# Reshaping a nanobody interface against an SCP2 domain

The target is an SCP2 domain-containing protein from Triparma: MSNVDAIFLKIKEALISSNGAKLTRKFPGSCKFIVDCKGSTKILRISLKAKPIVVETGGDAEEKSDLVVTCSDDTFVKLFDGSLKPQQAFVKKLIKIKGKMSLAMKLQAVVKGVRMYGTRAKL

The starting binder is a nanobody, numbered sequentially along its chain: QVQLVESGGGLVQAGGSLRLSCAVSGRDVDDLISGWFRQAPGKEREFVATIFSFGDITLYADSVKGRFTISRDTAKNMVFLQMNSLKIEDTALYYCAVTEEYDYDYDFGRIPYDYWGQGTQVTVSS

A model of the two together, with the target as the first chain:
Amino acid sequence: MSNVDAIFLKIKEALISSNGAKLTRKFPGSCKFIVDCKGSTKILRISLKAKPIVVETGGDAEEKSDLVVTCSDDTFVKLFDGSLKPQQAFVKKLIKIKGKMSLAMKLQAVVKGVRMYGTRAKL
Amino acid sequence: QVQLVESGGGLVQAGGSLRLSCAVSGRDVDDLISGWFRQAPGKEREFVATIFSFGDITLYADSVKGRFTISRDTAKNMVFLQMNSLKIEDTALYYCAVTEEYDYDYDFGRIPYDYWGQGTQVTVSS
């Protein structure tokens, strides 16, 4: 299992958890992550406006979402462990953004919540 | 529908300052990429400044960098252009523009803005 696959699983588990509703309210839209894994592509599709919510791997890279974020696997890992700020990644052109750019700010709160999900469970 | 109304233009001496305002209705300015453009008589409209809907990221044309500041005020739903150290060559009709969608393939000065104001005239005299 790659680090990207592990992060995708963690995102799904956090969003479908009993406390996931608090995270889903922060992002009223759909998002696709397209991660370049050194010659292969991994896709995570999230729609938190859908009922039931959609958190699925794979799908067509050309399918429309409100927000599409494209980056390398290295960048994706750093964004989700918090070592790279999303705004810094954008300015350095480490992420490519397409769609409703304001949703990218709202995703930051969701990512922070996902990152904390496992840590709180150990306490 | 989105409507934009610019104000704050006028006559000012070189070296002076003006603050342009753009009142946005129909959408939250926090959701919008906002820009200022200008057009002098007989010239093409040129990019002045952009403020993205992603943090506090701003971009400026080289000709105004260090003199002009774009900002927004969410409580008033407005976009501003603070213009300092004005020069005669800053004389133009200034437009605000907004859009929601971004594509990384756009050059920043060529973002296709969906909504435009009518413009406010800035005239700089010696």

All structures and effects on binding described here are computed, not measured.

## The CDR3 salt bridge and the CDR2 hydrophobic patch

The first step makes the replacement D103E in CDR3 of the starting design, our initial template. Binder Asp103 lies against target Lys98 and forms a salt bridge with it.

The predicted effect is negative. Glu103 keeps both interactions, so the contacts do not explain the result, though a longer side chain may pay more to hold the same geometry.

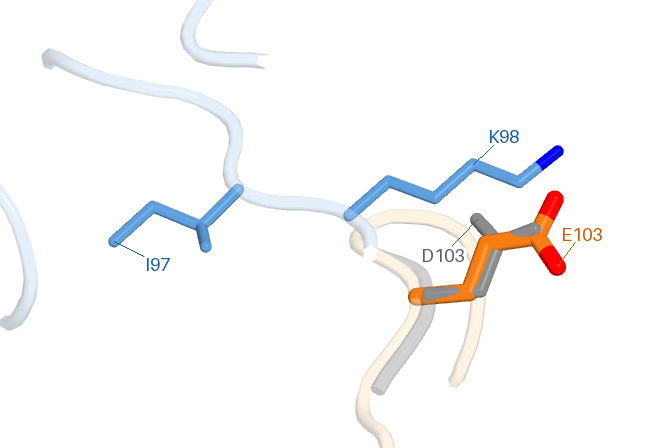
D103E beside target Ile97 and Lys98, with the old side chain in gray, the new one in orange and target residues in blue. Dashes in these pictures mark polar contacts in a single prediction; only those that persist from model to model count as bonds in the text.

The next step combines F52M, F54Y and G55R in CDR2 with Y102F in CDR3. Binder Phe52 rests on target Met101, Phe54 spreads over a patch including target Phe90, Met101 and Met105, and Gly55 only grazes the surface. Binder Tyr102 contacts target Phe90, Ile97 and Met101.

The calculation strongly disfavors this set and yields no reliable pose. Added polarity or bulk may disturb the hydrophobic patch, but no single replacement can be blamed.

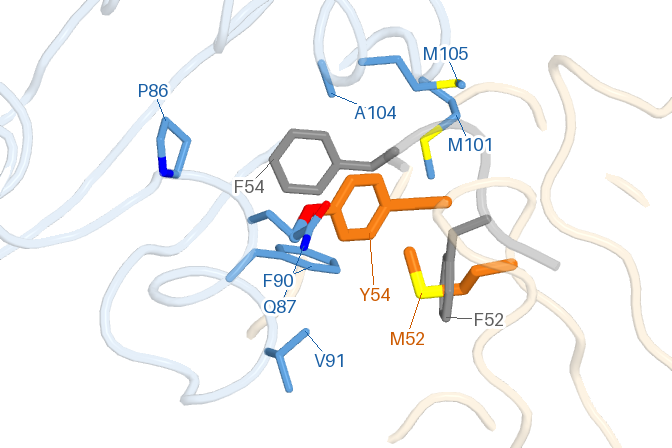
F54Y and F52M, with target residues including Phe90, Met101 and Met105.

D103Y puts an aromatic ring in place of the binder aspartate that pairs with target Lys98.

It is predicted to be strongly deleterious, and the binder can no longer be placed with confidence. Tyrosine cannot form the salt bridge. Together with D103E, this suggests that both the charge and the short reach of aspartate matter.

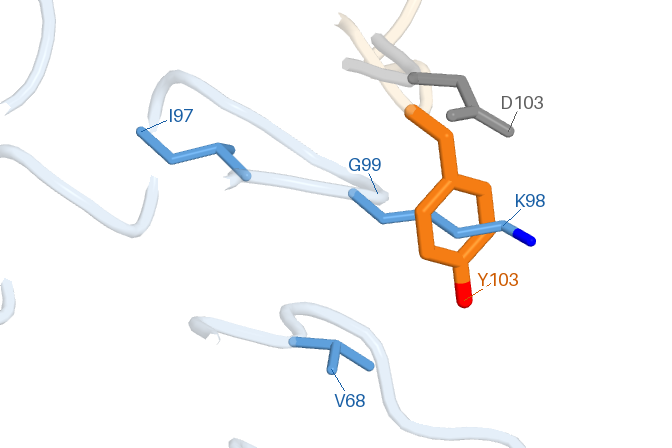
D103Y laid onto the template's pose, near target Val68, Ile97, Lys98 and Gly99.

Another step brings together F52V, F54L, I57V and D105E. Binder Phe52 and Phe54 both touch target Met101, while Ile57 meets target Gln87, Phe90 and Val91. Binder Asp105 has no lasting contact.

The variant ranks higher and becomes the template, carrying all four replacements forward. Val52 reaches target Phe90 as well as Met101, Leu54 retains target Gln87, Phe90, Ala104 and Met105, and Val57 keeps target Phe90 and Val91. Binder Ser53 trades its hydrogen bond to target Ser102 for contact with the two methionines, and binder Asp31 now meets that serine. Smaller hydrophobic side chains may let CDR2 settle more comfortably against the helices, although the individual contributions are unknown.

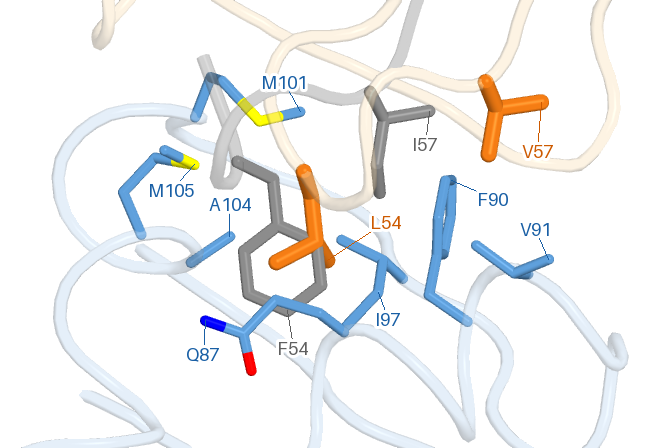
F54L and I57V, with target residues including Gln87, Phe90, Val91 and Met105.

V52I, L54F, V57I and G109S follow. The template's Val52, Leu54 and Val57 all touch target Phe90, whereas its Gly109 makes no steady contact.

The combination is predicted to be neutral, and the template is kept. Ile52 and Ile57 touch the same residues as the valines. Phe54 adds target Pro86, Ile97 and Met101, while binder Ser53 loses that methionine. Touching more residues evidently need not improve predicted binding.

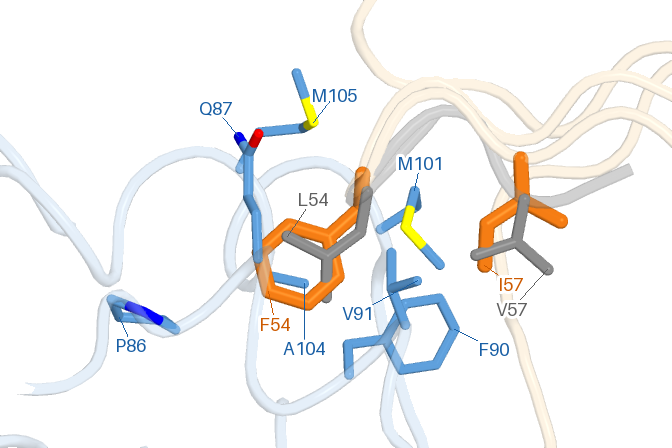
L54F and V57I, with target residues including Pro86, Phe90, Val91 and Met101.

## The target strand and its neighboring helices

This step makes D30T, G55Y, Y102Q and Y104L. Binder Asp30 and Gly55 only brush the target. Binder Tyr102 and Tyr104 form backbone hydrogen bonds with target Gly99 and Ile97, respectively, with Tyr102 also lying on the hydrophobic patch and Tyr104 against target Lys96.

The predicted effect is strongly negative, and no dependable pose emerges. Removing both rings could loosen CDR3 from the strand, but the loss of binder Gly55 is also a plausible cause.

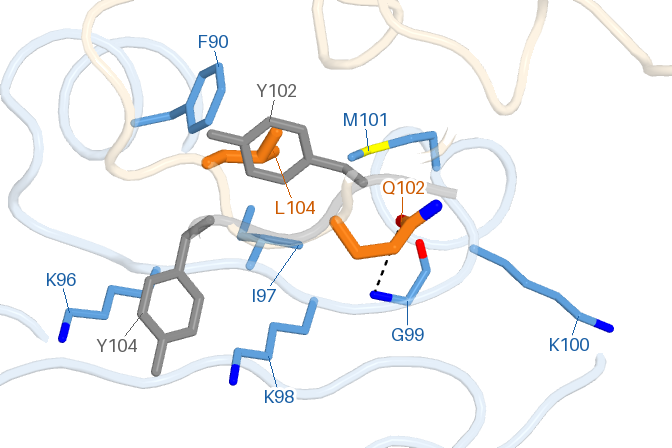
Y102Q and Y104L beside target Phe90 and the stretch from Lys96 to Met101.

Next come D31G, I33Y, S53G and Y104G. Binder Asp31 touches target Ser102, Ile33 and Ser53 lean on target Met101, and Tyr104 runs along target Lys96 and Ile97.

This variant ranks far lower. Gly31 and Tyr33 gain hydrogen bonds to the backbone of target Ser102 and Gly99, and binder Glu105 gains a salt bridge to target Lys98. However, Gly53 and Gly104 hardly touch the target, the backbone bond to target Ile97 disappears, and binder Tyr102 loses its hydrophobic contacts. The new polar interactions probably cannot repay the lost packing and strand pairing.

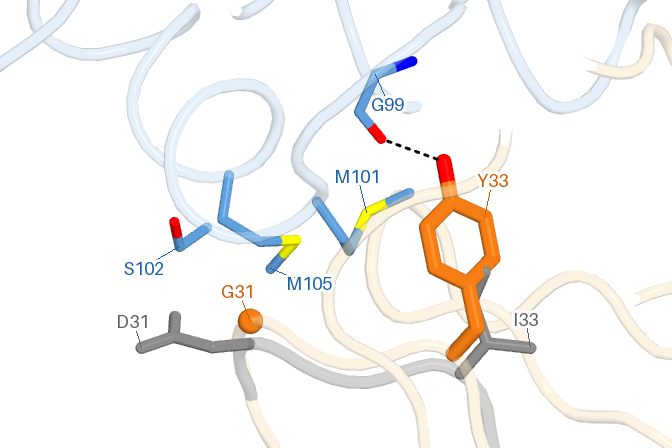
D31G and I33Y near target Gly99, Met101, Ser102 and Met105.

L32W, E101T, Y102F and Y104W make up the following step. Binder Leu32 skims target Met101, Glu101 lies against target Gly99 and Lys100, and the two tyrosines bond to the target's backbone.

The set is disfavored by the calculation. Contacts change little: both backbone bonds survive, and Trp104 adds packing against target Ile97. They offer no clear explanation, and the cost cannot be assigned to any one replacement.

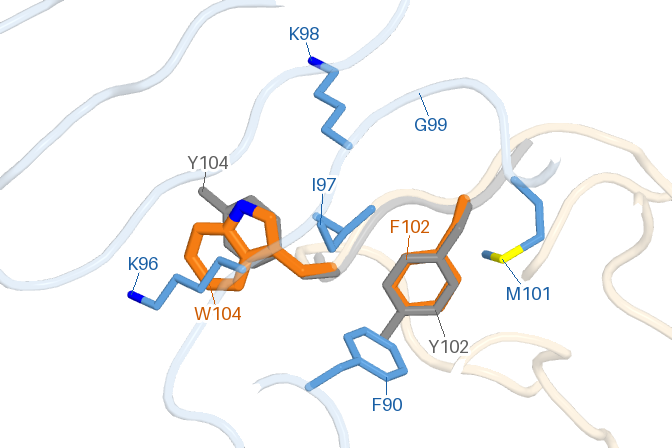
Y102F and Y104W, with target residues including Phe90, Lys96, Ile97 and Met101.

## CDR1 and CDR2 around the target's methionines

Here D31G is joined by L54V, G55Y and V57P. Binder Asp31 meets target Ser102, Leu54 and Val57 share target Phe90, and Gly55 lightly touches target Gln87 and Val91.

The combination is predicted to be strongly deleterious. Tyr55 reaches target Pro86 and Gln87 and hydrogen bonds to target Gln108. Meanwhile, position 54 loses target Phe90, and binder Val52 and Ser53 both lose target Met101. Replacing a glycine and introducing a proline close by may reshape CDR2 at the expense of its central contacts.

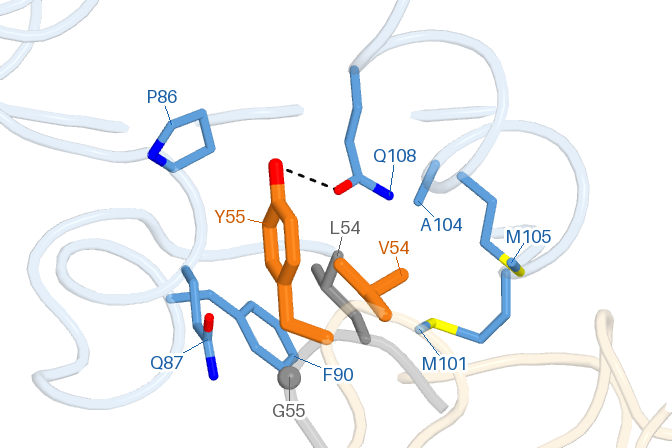
L54V and G55Y, with target residues including Gln87, Phe90, Met105 and Gln108.

I33V removes one methyl group from a CDR1 side chain that rests on target Met101.

The predicted effect is positive, and Val33 joins the template. It makes only faint contact with the methionine, so added packing does not account for the gain. One possibility is that it relieves crowding around a residue already contacted by binder Val52, Ser53 and Tyr102.

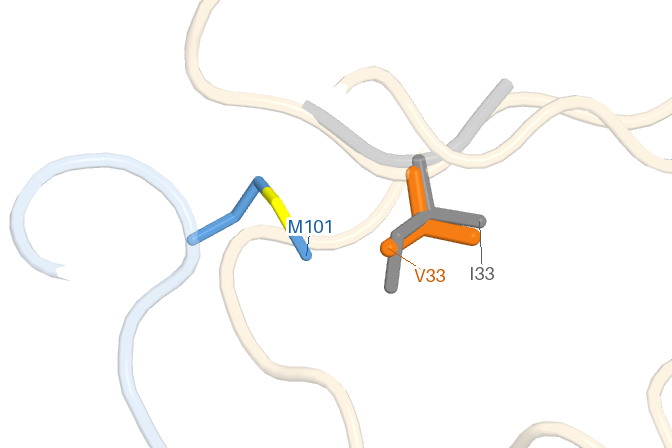
I33V next to target Met101.

On this template, D31H changes the CDR1 residue that sits against target Ser102.

The calculation neither favors nor disfavors it, so Asp31 stays. His31 keeps the serine contact and adds target Met105, while binder Ser53 loses target Met101. A negative charge seems unnecessary at this position.

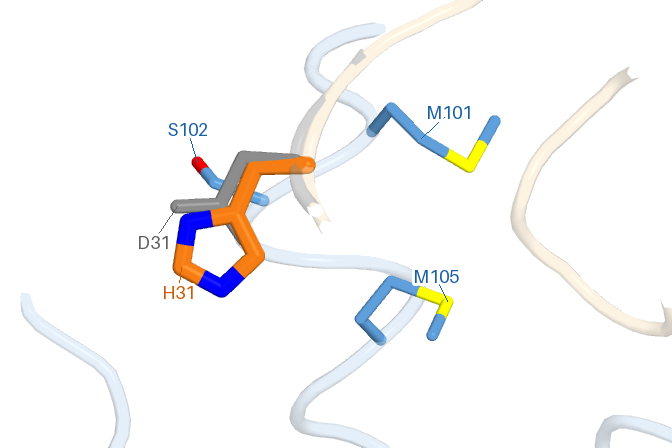
D31H near target Met101, Ser102 and Met105.

L54F is now made alone. Binder Leu54 contacts target Gln87, Phe90, Ala104 and Met105.

The predicted effect is neutral, and leucine is retained. Once again the ring extends to target Pro86, Ile97 and Met101 as binder Ser53 loses the methionine, changes that may offset each other. The site appears to accept either hydrophobic residue, which cautions against crediting F54L alone for the earlier gain.

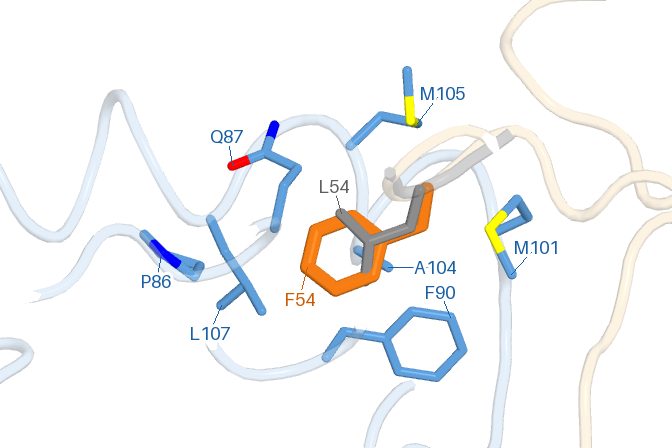
L54F among target residues including Pro86, Phe90, Met101 and Met105.

## Around target Phe90

Y102S shortens a CDR3 residue that contacts target Phe90, Ile97 and Met101 and forms a backbone hydrogen bond with target Gly99.

The variant ranks far below the template and has no trustworthy pose. Serine could in principle make the same backbone bond, so the likely loss is the ring, which covers hydrophobic surface between the target's strand and helices.

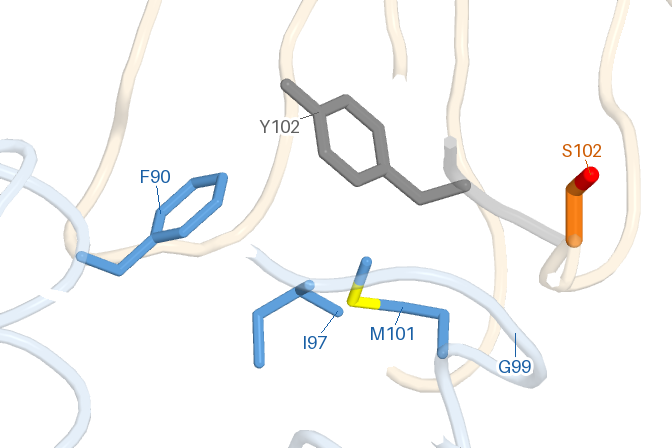
Y102S laid onto the template's pose, beside target Phe90, Ile97, Gly99 and Met101.

G55T adds a branched side chain where the binder only grazes target Gln87 and Val91.

It is strongly disfavored by the calculation, which cannot place the binder reliably. Glycine may permit a CDR2 backbone shape that other residues adopt poorly. That would also fit the arginine and tyrosine variants, though those carry other replacements.

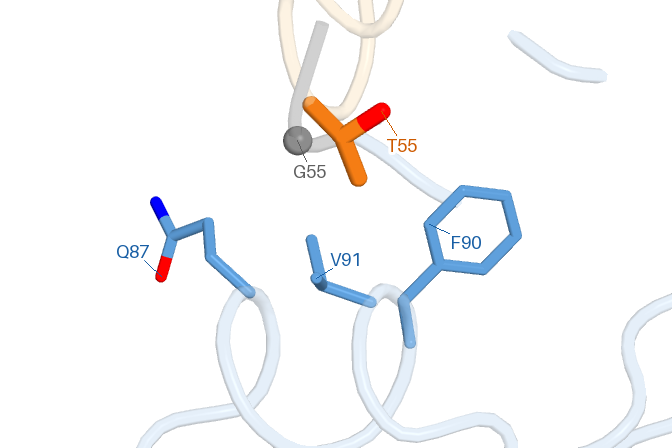
G55T near target Gln87, Phe90 and Val91.

Y104M substitutes a flexible chain for the binder ring beside target Lys96, at a position whose backbone bonds to target Ile97.

This replacement is predicted to be deleterious. Met104 preserves both interactions and even reaches target Phe90, so the contacts alone give no reason. A flat, rigid ring may better support the strand pairing or cover the lysine's aliphatic stem.

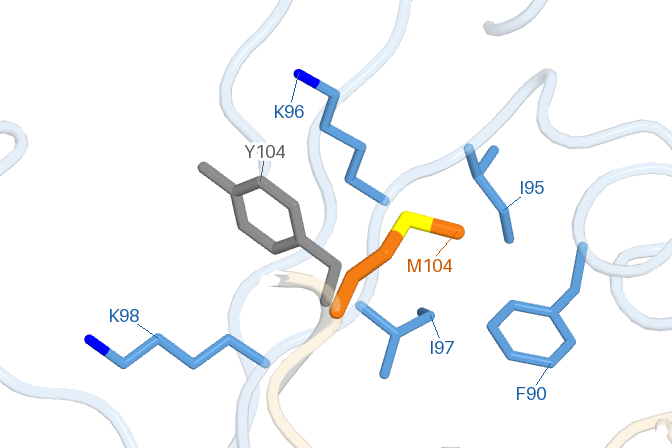
Y104M beside target Phe90 and the stretch from Ile95 to Lys98.

A further step combines D31G, L32D, L54M and V57L. Binder Asp31 touches target Ser102, Leu32 brushes target Met101, Leu54 sits on the hydrophobic patch, and Val57 meets target Phe90 and Val91.

The predicted effect is negative, and the template stands. Gly31 gains a backbone bond to target Ser102 and Met54 covers more of the patch, but Leu57 loses target Val91. Binder Ser53 and Glu101 also lose target Met101 and Lys100, respectively. These scattered losses may outweigh the gains, with no single replacement clearly responsible.

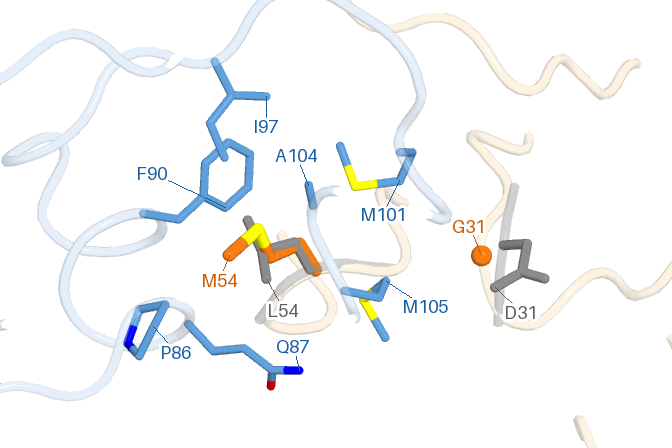
L54M and D31G, with target residues including Phe90, Ile97, Met101 and Met105.

## The whole interface

The best design carries I33V, F52V, F54L, I57V and D105E. It ranks far higher than the starting nanobody, and its interface is modelled with confidence.

Its sequence is: QVQLVESGGGLVQAGGSLRLSCAVSGRDVDDLVSGWFRQAPGKEREFVATIVSLGDVTLYADSVKGRFTISRDTAKNMVFLQMNSLKIEDTALYYCAVTEEYDYEYDFGRIPYDYWGQGTQVTVSS

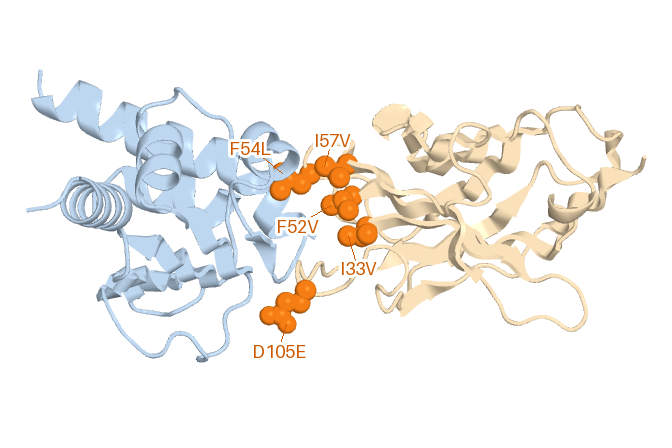
The final complex, with the target in pale blue, the binder in pale orange and the side chains that differ from the start as orange spheres.

The predictions favor a binder that covers the hydrophobic surface around target Phe90, Met101 and Met105 while pairing with the neighboring strand and loop. In CDR2, that means compact hydrophobic residues such as valine at 52 and 57, leucine or phenylalanine at 54, and glycine at 55. In CDR1, valine is preferred to isoleucine at 33, while position 31 accepts aspartate or histidine.

In CDR3, the calculation favors Tyr102 on the hydrophobic patch, the short acidic Asp103 against target Lys98, and Tyr104 beside target Lys96, with backbone bonds to target Gly99 and Ile97 intact. It argues against removing either ring, lengthening or neutralizing the aspartate, adding a side chain at binder position 55, or giving up central packing for new hydrogen bonds at the rim.